# Mutating an antibody Fv against Trachymyrmex gem-associated protein 2

The target, gem-associated protein 2 isoform X2: MRGCSGGQFRSLMCEGAYKSLCGDSGCVQAPASLKPTVEWQQYQVADFSKLRLYVSQLKDEILIGKRKWKPPDIHLPDIDDQNAWIRLCLGGEEKIEPTLNTLFCFSHSNVEQVLEYLVQFVETERKVQYKIGQWIYTLLVILEQPLQPDTCSCLRSLARACSIIRADTRELDAQELGALNLFICLVARYFRQLDLADP

The starting Fv, numbered sequentially along each chain: VH: EVQLVESGGGLVQPGRSLKLSCLASGSTLSYYNLKWIRQAPGKGLEWVASIEVISGSTYYADTVKGRFTISRDNARNTLYLQMTSLRSEDTALYYCAAEEPIDLEDYKVFWGPGTVVTVSS VL: EIVLTQSPTTMAASPGEKVTLNCLASSSVSDITWYQQKSGASPKLWIYGTSNLASGVPNRFSGSGSGTSYSLAISSMEAEDVATYYCLHSSYNGRYTFGAGTKLELK

In silico complex, binder last:
Amino acid sequence: MRGCSGGQFRSLMCEGAYKSLCGDSGCVQAPASLKPTVEWQQYQVADFSKLRLYVSQLKDEILIGKRKWKPPDIHLPDIDDQNAWIRLCLGGEEKIEPTLNTLFCFSHSNVEQVLEYLVQFVETERKVQYKIGQWIYTLLVILEQPLQPDTCSCLRSLARACSIIRADTRELDAQELGALNLFICLVARYFRQLDLADP
Amino acid sequence: EVQLVESGGGLVQPGRSLKLSCLASGSTLSYYNLKWIRQAPGKGLEWVASIEVISGSTYYADTVKGRFTISRDNARNTLYLQMTSLRSEDTALYYCAAEEPIDLEDYKVFWGPGTVVTVSS
Amino acid sequence: EIVLTQSPTTMAASPGEKVTLNCLASSSVSDITWYQQKSGASPKLWIYGTSNLASGVPNRFSGSGSGTSYSLAISSMEAEDVATYYCLHSSYNGRYTFGAGTKLELK
């Protein structure tokens, strides 16, 4: 596996967890050179699964009082203000980062709603901007299962949007390609939307 | 509780390269914000580089930017510092550190014992 | 870029004396972290978030400050408090800056 270069996604994602595809039946096809290997996909699912387990255990320890969380002093937009949420995630004046401290302030429904806003933004922009990808990844880390039908539909839309961007863009940088492949992989394989998987 | 052990230090000539490793046990590195911090003989602590646990964003002190690369291999539970174009002022004890990613009242940072790098002609 | 200036560089105190170590930031920061380092040992987190004592830190220690001016205080010096203390400006996802340290000695 090469370092953080090119079409083998593991090395690109060595700089971050949010950071490293779609099958024939559910997604737009891309050139083979842009699709991830099976080995990479298995690694990403395993790594993501471990992270989610850790986060769940940490929340449980906080809930039972074994460890006491110090919530950050942050102000979040009204959940109905989609434009304010997009501005925040793009790095607005508040400089709120997609950390676990931030996301632990979210309710279950807020996680789902903000994820929907960001997926719609990706669809409109036809790109996954770095900051937007960071937020999407962190929301996926904290998203609870089982998924509600609307949330499942939202994740499927994310995978389809990523496959379209991958197929339509001739000169993706390695970082964006990695993010696209990662979101397809996680939605398809971790969240069990297998018809969308890369082979 | 995570235990950290650095390795790969040694005596090198100026302009050469060296790769430091930090092996974790007792927990997985993928749960922590990770950093390299160095201390020159008889001097204070100097932050060198960091990697953020969720985003994977890397940050470097100005004194090392362009010469050093921080990376990790979650499968091997190991943090790395690739050092190139070494200078005499890079001579130091190099610590790795792992920091919990959420602000808890019993907030913890774990440090290794460090590995010595000596850059001398 | 933030620069942290610690004063004094060296301080000596008798047992029971009140000790105050200062950390001045070149521009306003949201909080300061303090580390204690004993000779021959790795640094230990001592105070985080300006005023929160790390696990195992005696209650005689306190941290305070805001804006550019921060301090670590010891209400009553003990022999075990002999160490070098570093202030740090930090974030979970950003750059870190250490002060040059204050060496605290027993008089």
């Amino acid at each position: 596996m090469r370092g953080c270069s090119g079409g083998q996604f593991r090395s690109l994602m060595c700089e971050g967890a949010y950071k490293s595809l779609c099958g024939d039946s559910g997604c737009v096809q891309a050139p083979a050179s842009l699709k991830p290997t099976v080995e990479w996909q298995q690694y990403q699912v395993a790594d993501f699964s471990k992270l989610r387990l850790y986060v769940s255990q940490l929340k449980d320890e906080i809930l039972i009082g074994k460890r006491k969380w110090k919530p950050p002093d942050i102000h979040l937009p009204d959940i109905d203000d989609q434009n304010a949420w997009i501005r925040l995630c793009l790095g607005g004046e508040e400089k709120i980062e997609p950390t676990l401290n931030t996301l632990f302030c979210f309710s279950h429904s807020n996680v789902e709603q903000v994820l929907e806003y960001l997926v719609q933004f990706v669809e409109t922009e036809r790109k996954v901007q770095y900051k937007i990808g960071q937020w999407i990844y962190t929301l996926l880390v904290i998203l609870e299962q089982p998924l509600q039908p609307d949330t499942c539909s939202c994740l499927r839309s994310l995978a389809r949007a990523c496959s379209i961007i991958r197929a339509d863009t001739r000169e993706l940088d390695a970082q964006e390609l990695g993010a696209l492949n990662l979101f397809i992989c996680l939605v398809a394989r971790y969240f069990r939307q297998l018809d969308l998987a890369d082979p | 509780e995570v235990q950290l052990v650095e390795s790969g230090g040694g005596l090198v000539q100026p302009g050469r390269s060296l790769k430091l490793s930090c092996l974790a046990s007792g927990s997985t590195l993928s749960y922590y914000n990770l950093k390299w911090i160095r201390q020159a003989p008889g001097k204070g602590l100097e932050w060198v580089a960091s990697i953020e646990v969720i985003s994977g964003s890397t940050y470097y002190a100005d004194t090392v930017k362009g010469r050093f690369t921080i990376s990790r291999d979650n499968a091997r539970n190991t943090l790395y510092l690739q050092m190139t174009s070494l200078r005499s002022e890079d001579t130091a004890l190099y610590y790795c550190a792992a920091e919990e990613p959420i602000d808890l009242e019993d907030y913890k940072v774990f440090w290794g014992p460090g590995t010595v790098v000596t850059v001398s002609s | 870029e933030i620069v942290l200036t610690q004063s004094p560089t060296t301080m000596a105190a008798s047992p029971g004396e009140k000790v105050t170590l200062n950390c001045l930031a070149s521009s306003s920061v949201s909080d300061i972290t303090w580390y204690q380092q004993k000779s021959g040992a790795s640094p230990k987190l001592w105070i985080y978030g300006t005023s929160n004592l790390a696990s195992g830190v005696p209650n005689r220690f306190s941290g305070s400050g805001s804006g550019t001016s921060y301090s670590l205080a010891i209400s009553s010096m003990e022999a075990e408090d002999v160490a070098t203390y570093y202030c740090l400006h930090s974030s979970y996802n950003g750059r870190y800056t250490f002060g040059a340290g204050t060496k605290l000695e027993l008089k």

Every structure and binding outcome here is a computer prediction, not a measurement.

## Round 1: heavy Ile102Val/Leu104Pro

Q: In CDR-H3, Ile102 packs against target Trp69, Asn101 and Phe104, and Leu104 against target Ile62, Arg67 and Trp69. Does Ile102Val/Leu104Pro increase predicted binding, decrease it or leave it unchanged?

A: It decreases sharply, and the antibody can no longer be placed reliably. Lost hydrophobic packing or a proline-constrained backbone could be responsible. The starting design remains the template, the best so far.

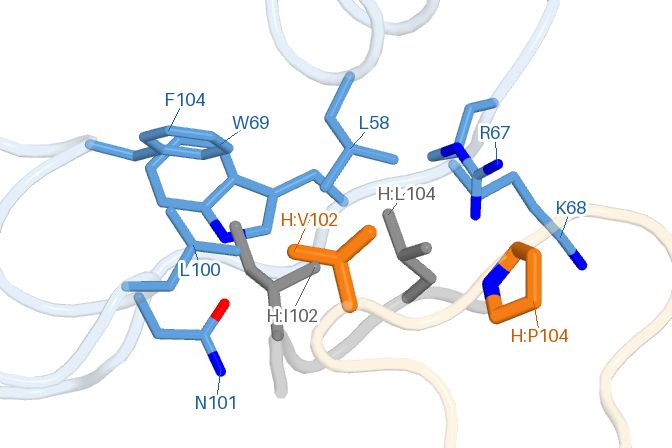
Heavy Ile102Val/Leu104Pro near target Arg67, Trp69 and Phe104, with old side chains gray, new ones orange and target residues blue. Throughout, dashed lines are the polar contacts of just the one model drawn; the text goes by what most predictions agree on, which may be fewer bonds.

## Round 2: heavy Tyr31Glu

Q: Tyr31, in CDR-H1, rests against target Tyr54. Is Tyr31Glu predicted to be affinity-enhancing, affinity-reducing or affinity-neutral?

A: Affinity-reducing. Glu31 still meets Tyr54 and adds a backbone hydrogen bond to it, but heavy Ile54 loses target Tyr137. A carboxylate probably suits this spot less than an aromatic ring.

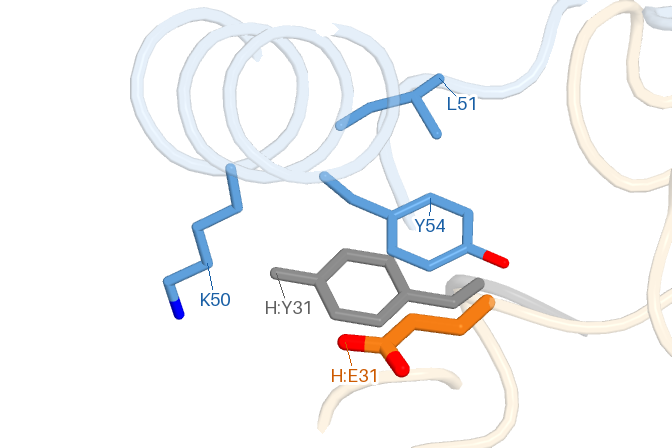
Heavy Tyr31Glu beside target Lys50, Leu51 and Tyr54.

## Round 3: heavy Tyr31Phe

Q: The template still has Tyr31 against target Tyr54. How does Tyr31Phe affect the computed favourability of binding?

A: It goes up, and this becomes the template. Phe31 contacts target Leu51 as well as Tyr54, although heavy Asn74 loses its hydrogen bond to target Asp47. Without the hydroxyl, the ring likely settles more easily against this nonpolar stretch of helix.

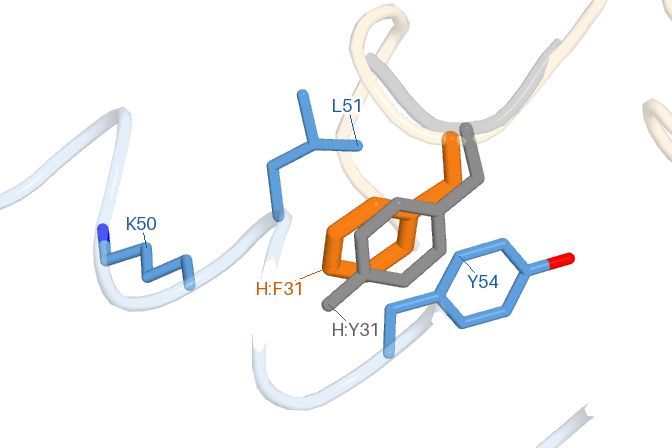
Heavy Tyr31Phe beside target Lys50, Leu51 and Tyr54.

## Round 4: heavy Ser57Phe/Asp103Glu

Q: Ser57 hydrogen-bonds to target Gln134. Asp103 touches target Lys70 and Asn101, bonding to both through its backbone and to Asn101 through its side chain. How would you classify the effect of Ser57Phe/Asp103Glu on predicted binding?

A: Decreased. Phe57 lies against target Tyr130 and Gln134, while Glu103 keeps the backbone bonds. Both positions lose their side-chain hydrogen bond, and either mutation could carry the cost.

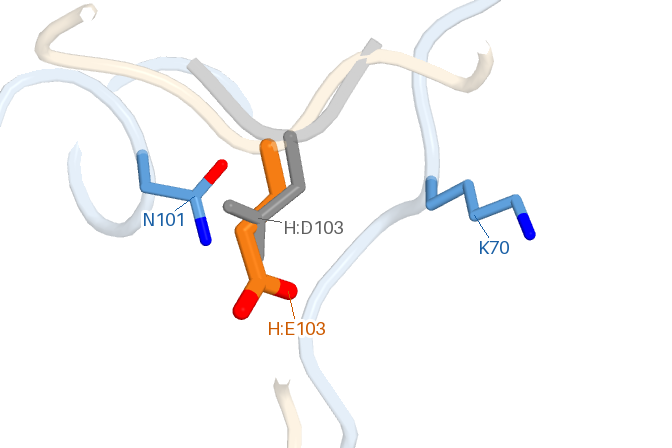
Heavy Asp103Glu with target Lys70 and Asn101.

## Round 5: heavy Ile54Glu

Q: Ile54, in CDR-H2, nestles among target Leu51, Leu100, Tyr137, Thr138 and Val141. Which category fits Ile54Glu: enhancing, reducing or neutral for predicted affinity?

A: Strongly reducing. The antibody shifts, and Glu54 ends up against target Cys4 and Thr99. The largely hydrophobic pocket probably cannot repay the cost of stripping water from a charged group.

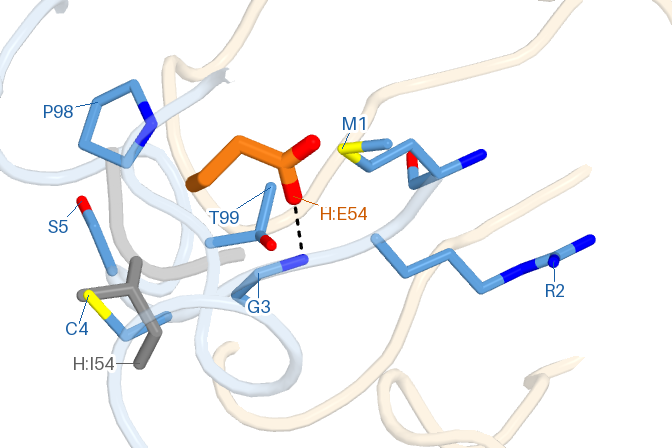
Heavy Ile54Glu near target Cys4, Pro98 and Thr99.

## Round 6: heavy Tyr107Thr/light Asp31Asn

Q: Heavy Tyr107 only grazes target Arg67, and light Asp31 forms a salt bridge with target Lys70. What happens to the modelled favourability of binding when they become Thr and Asn?

A: It goes up, and both mutations join the template. Thr107 still only grazes Arg67, and Asn31 has no consistent partner. The contacts do not explain the gain, and neither mutation can take the credit alone.

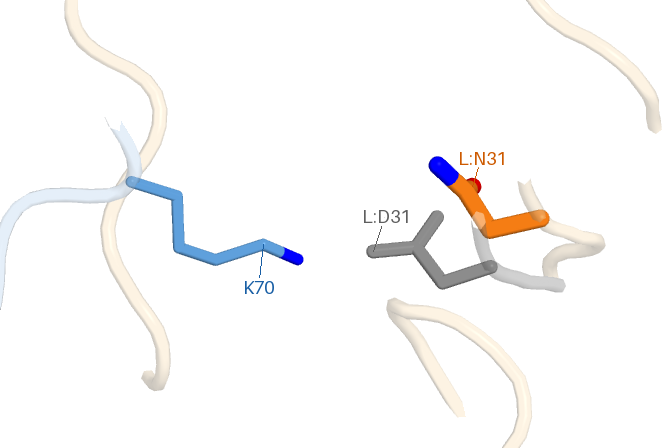
Light Asp31Asn near target Lys70.

## Round 7: heavy Glu52Phe/Asp106Asn

Q: Glu52 sits against target Thr99, while Asp106 holds target Arg67 with a salt bridge and a backbone hydrogen bond. Is predicted binding increased, decreased or unchanged by Glu52Phe/Asp106Asn?

A: Decreased. Phe52 keeps the Thr99 contact, but Asn106 offers Arg67 only hydrogen bonds, and heavy Lys108 now lies close to that arginine. A poorer charge balance is plausible, though Phe52 may contribute.

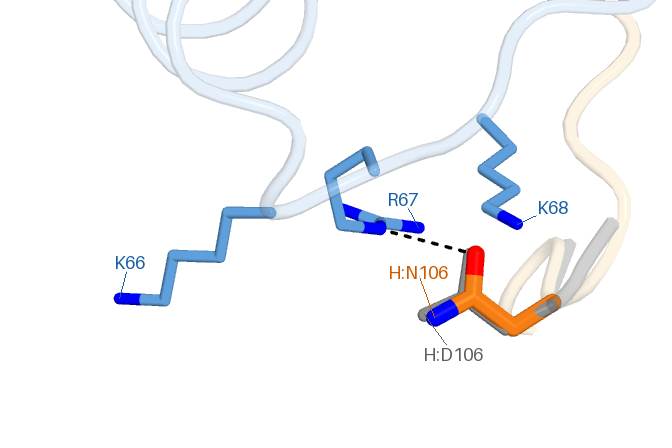
Heavy Asp106Asn with target Lys66, Arg67 and Lys68.

## Round 8: heavy Ile102Trp

Q: Ile102 contacts target Trp69, Leu100, Asn101 and Phe104. How would you categorise the predicted effect of Ile102Trp on affinity?

A: Affinity-reducing, by a wide margin. Trp102 leaves Asn101 and reaches target Val55, Leu58 and Ile62, while heavy Phe31 loses target Leu51. Touching more residues need not mean fitting better: the indole may be too bulky to let the other loops sit properly.

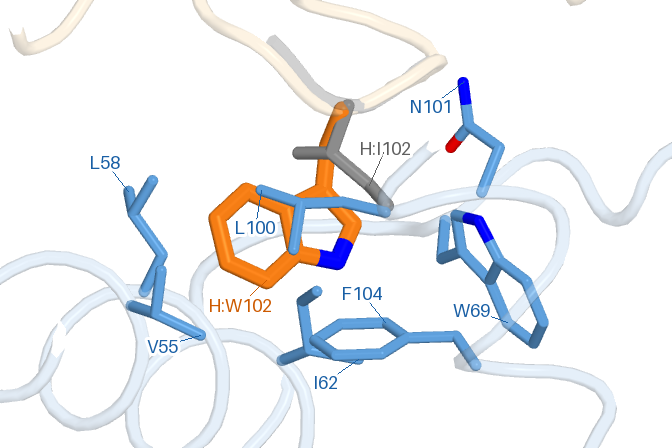
Heavy Ile102Trp among target Leu58, Ile62, Trp69 and Phe104.

## Round 9: heavy Thr107Asp

Q: Thr107 just brushes target Arg67. Does the computed favourability of binding rise, fall or hold with Thr107Asp?

A: It falls. Asp107 finds no lasting partner, and Arg67 loses its salt bridge with heavy Glu100 and its hydrogen bond to the heavy Asp106 backbone. Another acid may unsettle this already acidic loop.

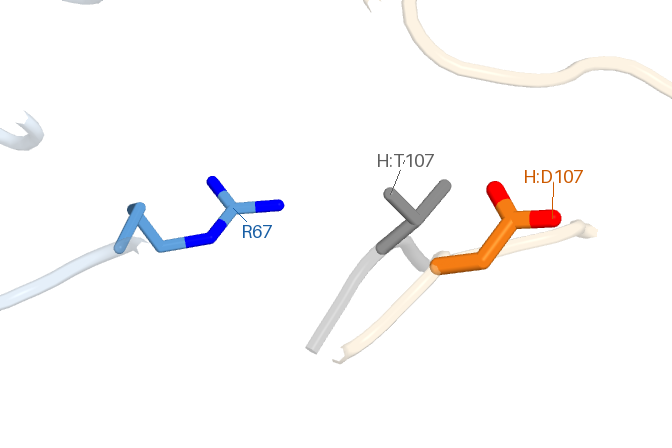
Heavy Thr107Asp near target Arg67.

## Round 10: heavy Ser30Asn/Thr107Tyr

Q: Ser30 lightly touches target Asp47 and Leu51, as Thr107 does target Arg67. Does Ser30Asn/Thr107Tyr increase, decrease or preserve predicted binding?

A: It decreases it. Asn30 hydrogen-bonds to Asp47 and Tyr107 stays peripheral, while heavy Ile54 loses target Tyr137 and heavy Asp106 loses its backbone bond to Arg67. Together with rounds 6 and 9, this hints that Thr107 supports the loop indirectly, but Asn30 clouds the comparison.

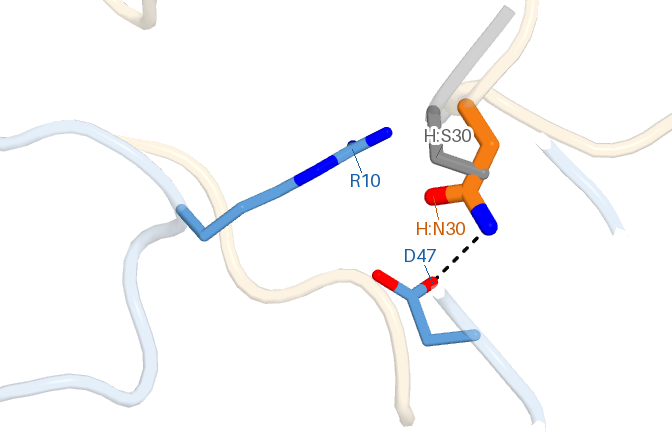
Heavy Ser30Asn with target Arg10 and Asp47.

## Round 11: heavy Asp103Phe/Leu104Gly

Q: Asp103 hydrogen-bonds to target Lys70 and Asn101, and Leu104 leans on target Ile62, Arg67 and Trp69. Is Asp103Phe/Leu104Gly expected to enhance affinity, reduce it or be neutral?

A: To reduce it. Phe103 retains the backbone bonds, but Gly104 hardly reaches the target, and heavy Asp106 loses its salt bridge to Arg67. Removing the leucine may loosen the loop, though Phe103 is not ruled out.

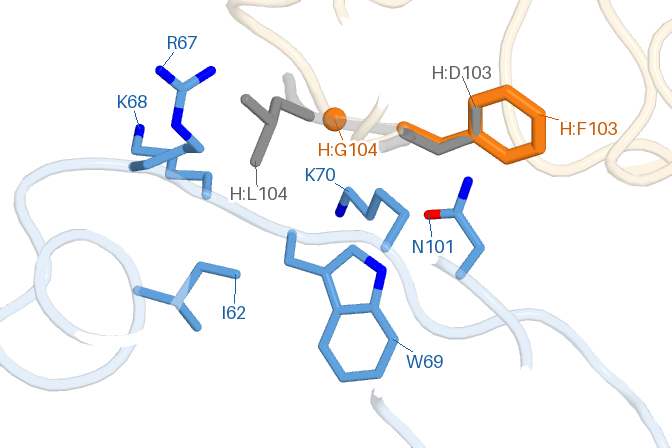
Heavy Asp103Phe/Leu104Gly near target Ile62, Trp69, Lys70 and Asn101.

## Round 12: heavy Leu104Pro

Q: Leu104 again starts against target Ile62, Arg67 and Trp69. How is the modelled favourability of binding affected by Leu104Pro alone?

A: It goes down. Of those partners Pro104 keeps only Arg67, and the backbone bond between heavy Asp103 and target Lys70 disappears. Leucine probably supplies both hydrophobic reach and a suitable backbone shape. The larger drop in round 1 suggests Ile102Val also hurts, although that template differs.

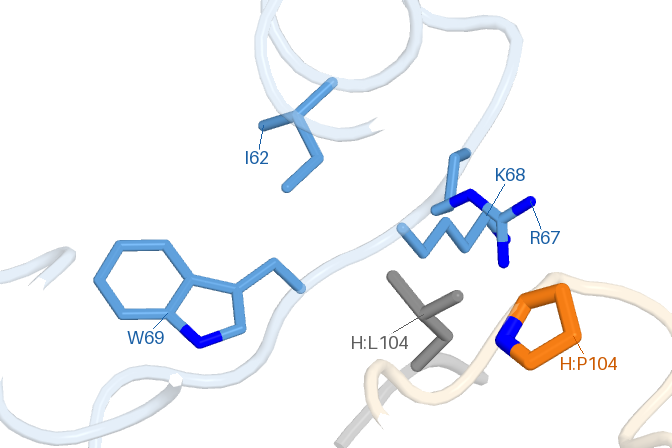
Heavy Leu104Pro with target Ile62, Arg67, Lys68 and Trp69.

## Round 13: heavy Ile102Leu/Asp103Leu

Q: Ile102 sits against target Trp69, Leu100, Asn101 and Phe104, and Asp103 bonds to target Lys70 and Asn101. Is predicted binding increased, decreased or unchanged by Ile102Leu/Asp103Leu?

A: Essentially unchanged, so the template stays. Leu102 keeps those partners and adds target Leu58. Leu103 loses the side-chain hydrogen bond but preserves the backbone ones. Size seems to matter at 102 and the backbone at 103, unless the mutations offset each other.

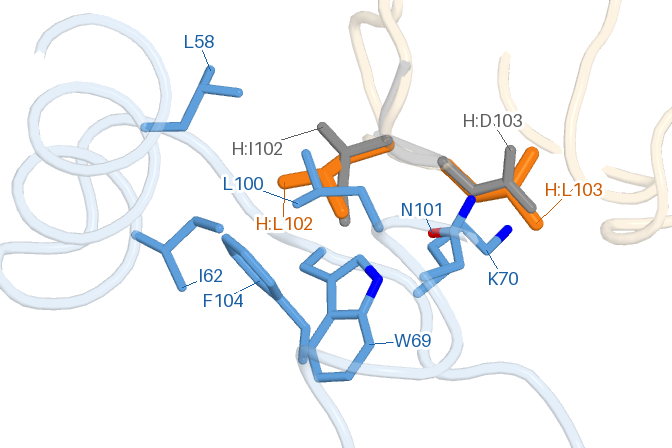
Heavy Ile102Leu/Asp103Leu among target Leu58, Trp69, Lys70, Asn101 and Phe104.

## Round 14: heavy Ser55Met

Q: Ser55 touches target Gln134 and bonds to it through the backbone. Is Ser55Met affinity-enhancing, affinity-reducing or affinity-neutral in the prediction?

A: Affinity-reducing. Met55 contacts Gln134 and target Tyr137, but the hydrogen bond goes, the antibody shifts and heavy Glu52 leaves target Thr99. A small residue probably lets CDR-H2 approach this helix more closely.

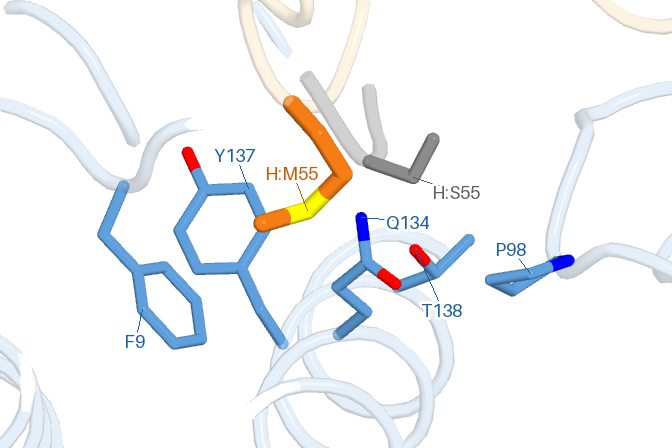
Heavy Ser55Met near target Gln134, Tyr137 and Thr138.

## Round 15: heavy Phe31Pro

Q: Phe31 covers target Lys50, Leu51 and Tyr54. What does Phe31Pro do to the computed favourability of binding?

A: It goes down. Pro31 reaches only Tyr54, and heavy Lys108 comes close to the like-charged target Arg67. Proline's compact ring likely cannot cover the helix as phenylalanine does.

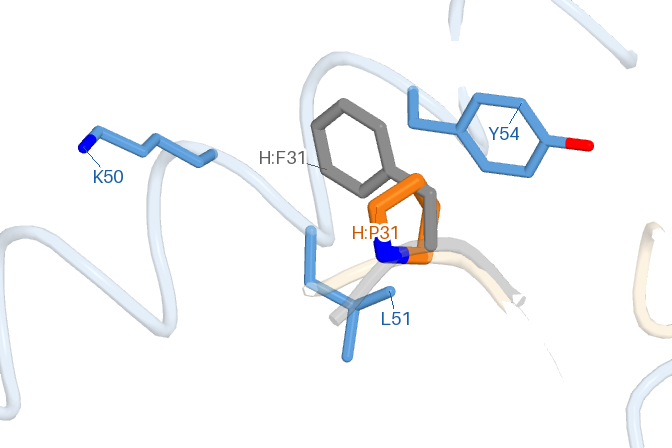
Heavy Phe31Pro beside target Lys50, Leu51 and Tyr54.

## What this target wants

The best design is the round 6 template, carrying heavy Tyr31Phe/Tyr107Thr and light Asp31Asn. It is predicted to bind far better than the start, with a confidently modelled interface.

Its sequence: VH: EVQLVESGGGLVQPGRSLKLSCLASGSTLSFYNLKWIRQAPGKGLEWVASIEVISGSTYYADTVKGRFTISRDNARNTLYLQMTSLRSEDTALYYCAAEEPIDLEDTKVFWGPGTVVTVSS VL: EIVLTQSPTTMAASPGEKVTLNCLASSSVSNITWYQQKSGASPKLWIYGTSNLASGVPNRFSGSGSGTSYSLAISSMEAEDVATYYCLHSSYNGRYTFGAGTKLELK

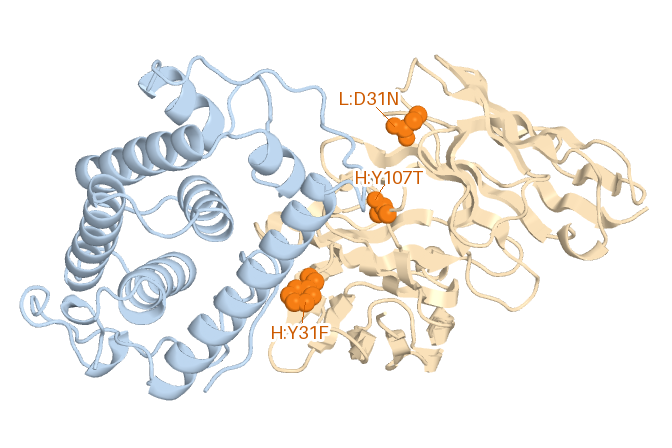
The final complex, with the target pale blue, the antibody pale orange and side chains that differ from the start as orange spheres.

The heavy chain carries the interface, and the predictions favour well-fitted hydrophobic anchors on it. These are Phe31 against target Leu51 and Tyr54, Ile54 in the pocket around target Leu100 and Tyr137, Ile102 (or perhaps Leu) between target Trp69 and Phe104, and Leu104 against target Ile62 and Trp69.

Around them, the predictions favour small polar residues at heavy 55 and probably 57, facing target Gln134. Heavy 103 and 105 pair backbone to backbone with target Lys70 and Lys68, while acidic heavy Glu100 and Asp106 engage target Arg67. Heavy Thr107 and light Asn31 are favoured as a pair, for reasons that remain unclear.

On the heavy chain, the predictions argue against acids at 31, 54 and 107, proline at 31 and 104, and oversized side chains at 55 and 102. Extra contacts appear to be worth little when they disturb the anchors already in place.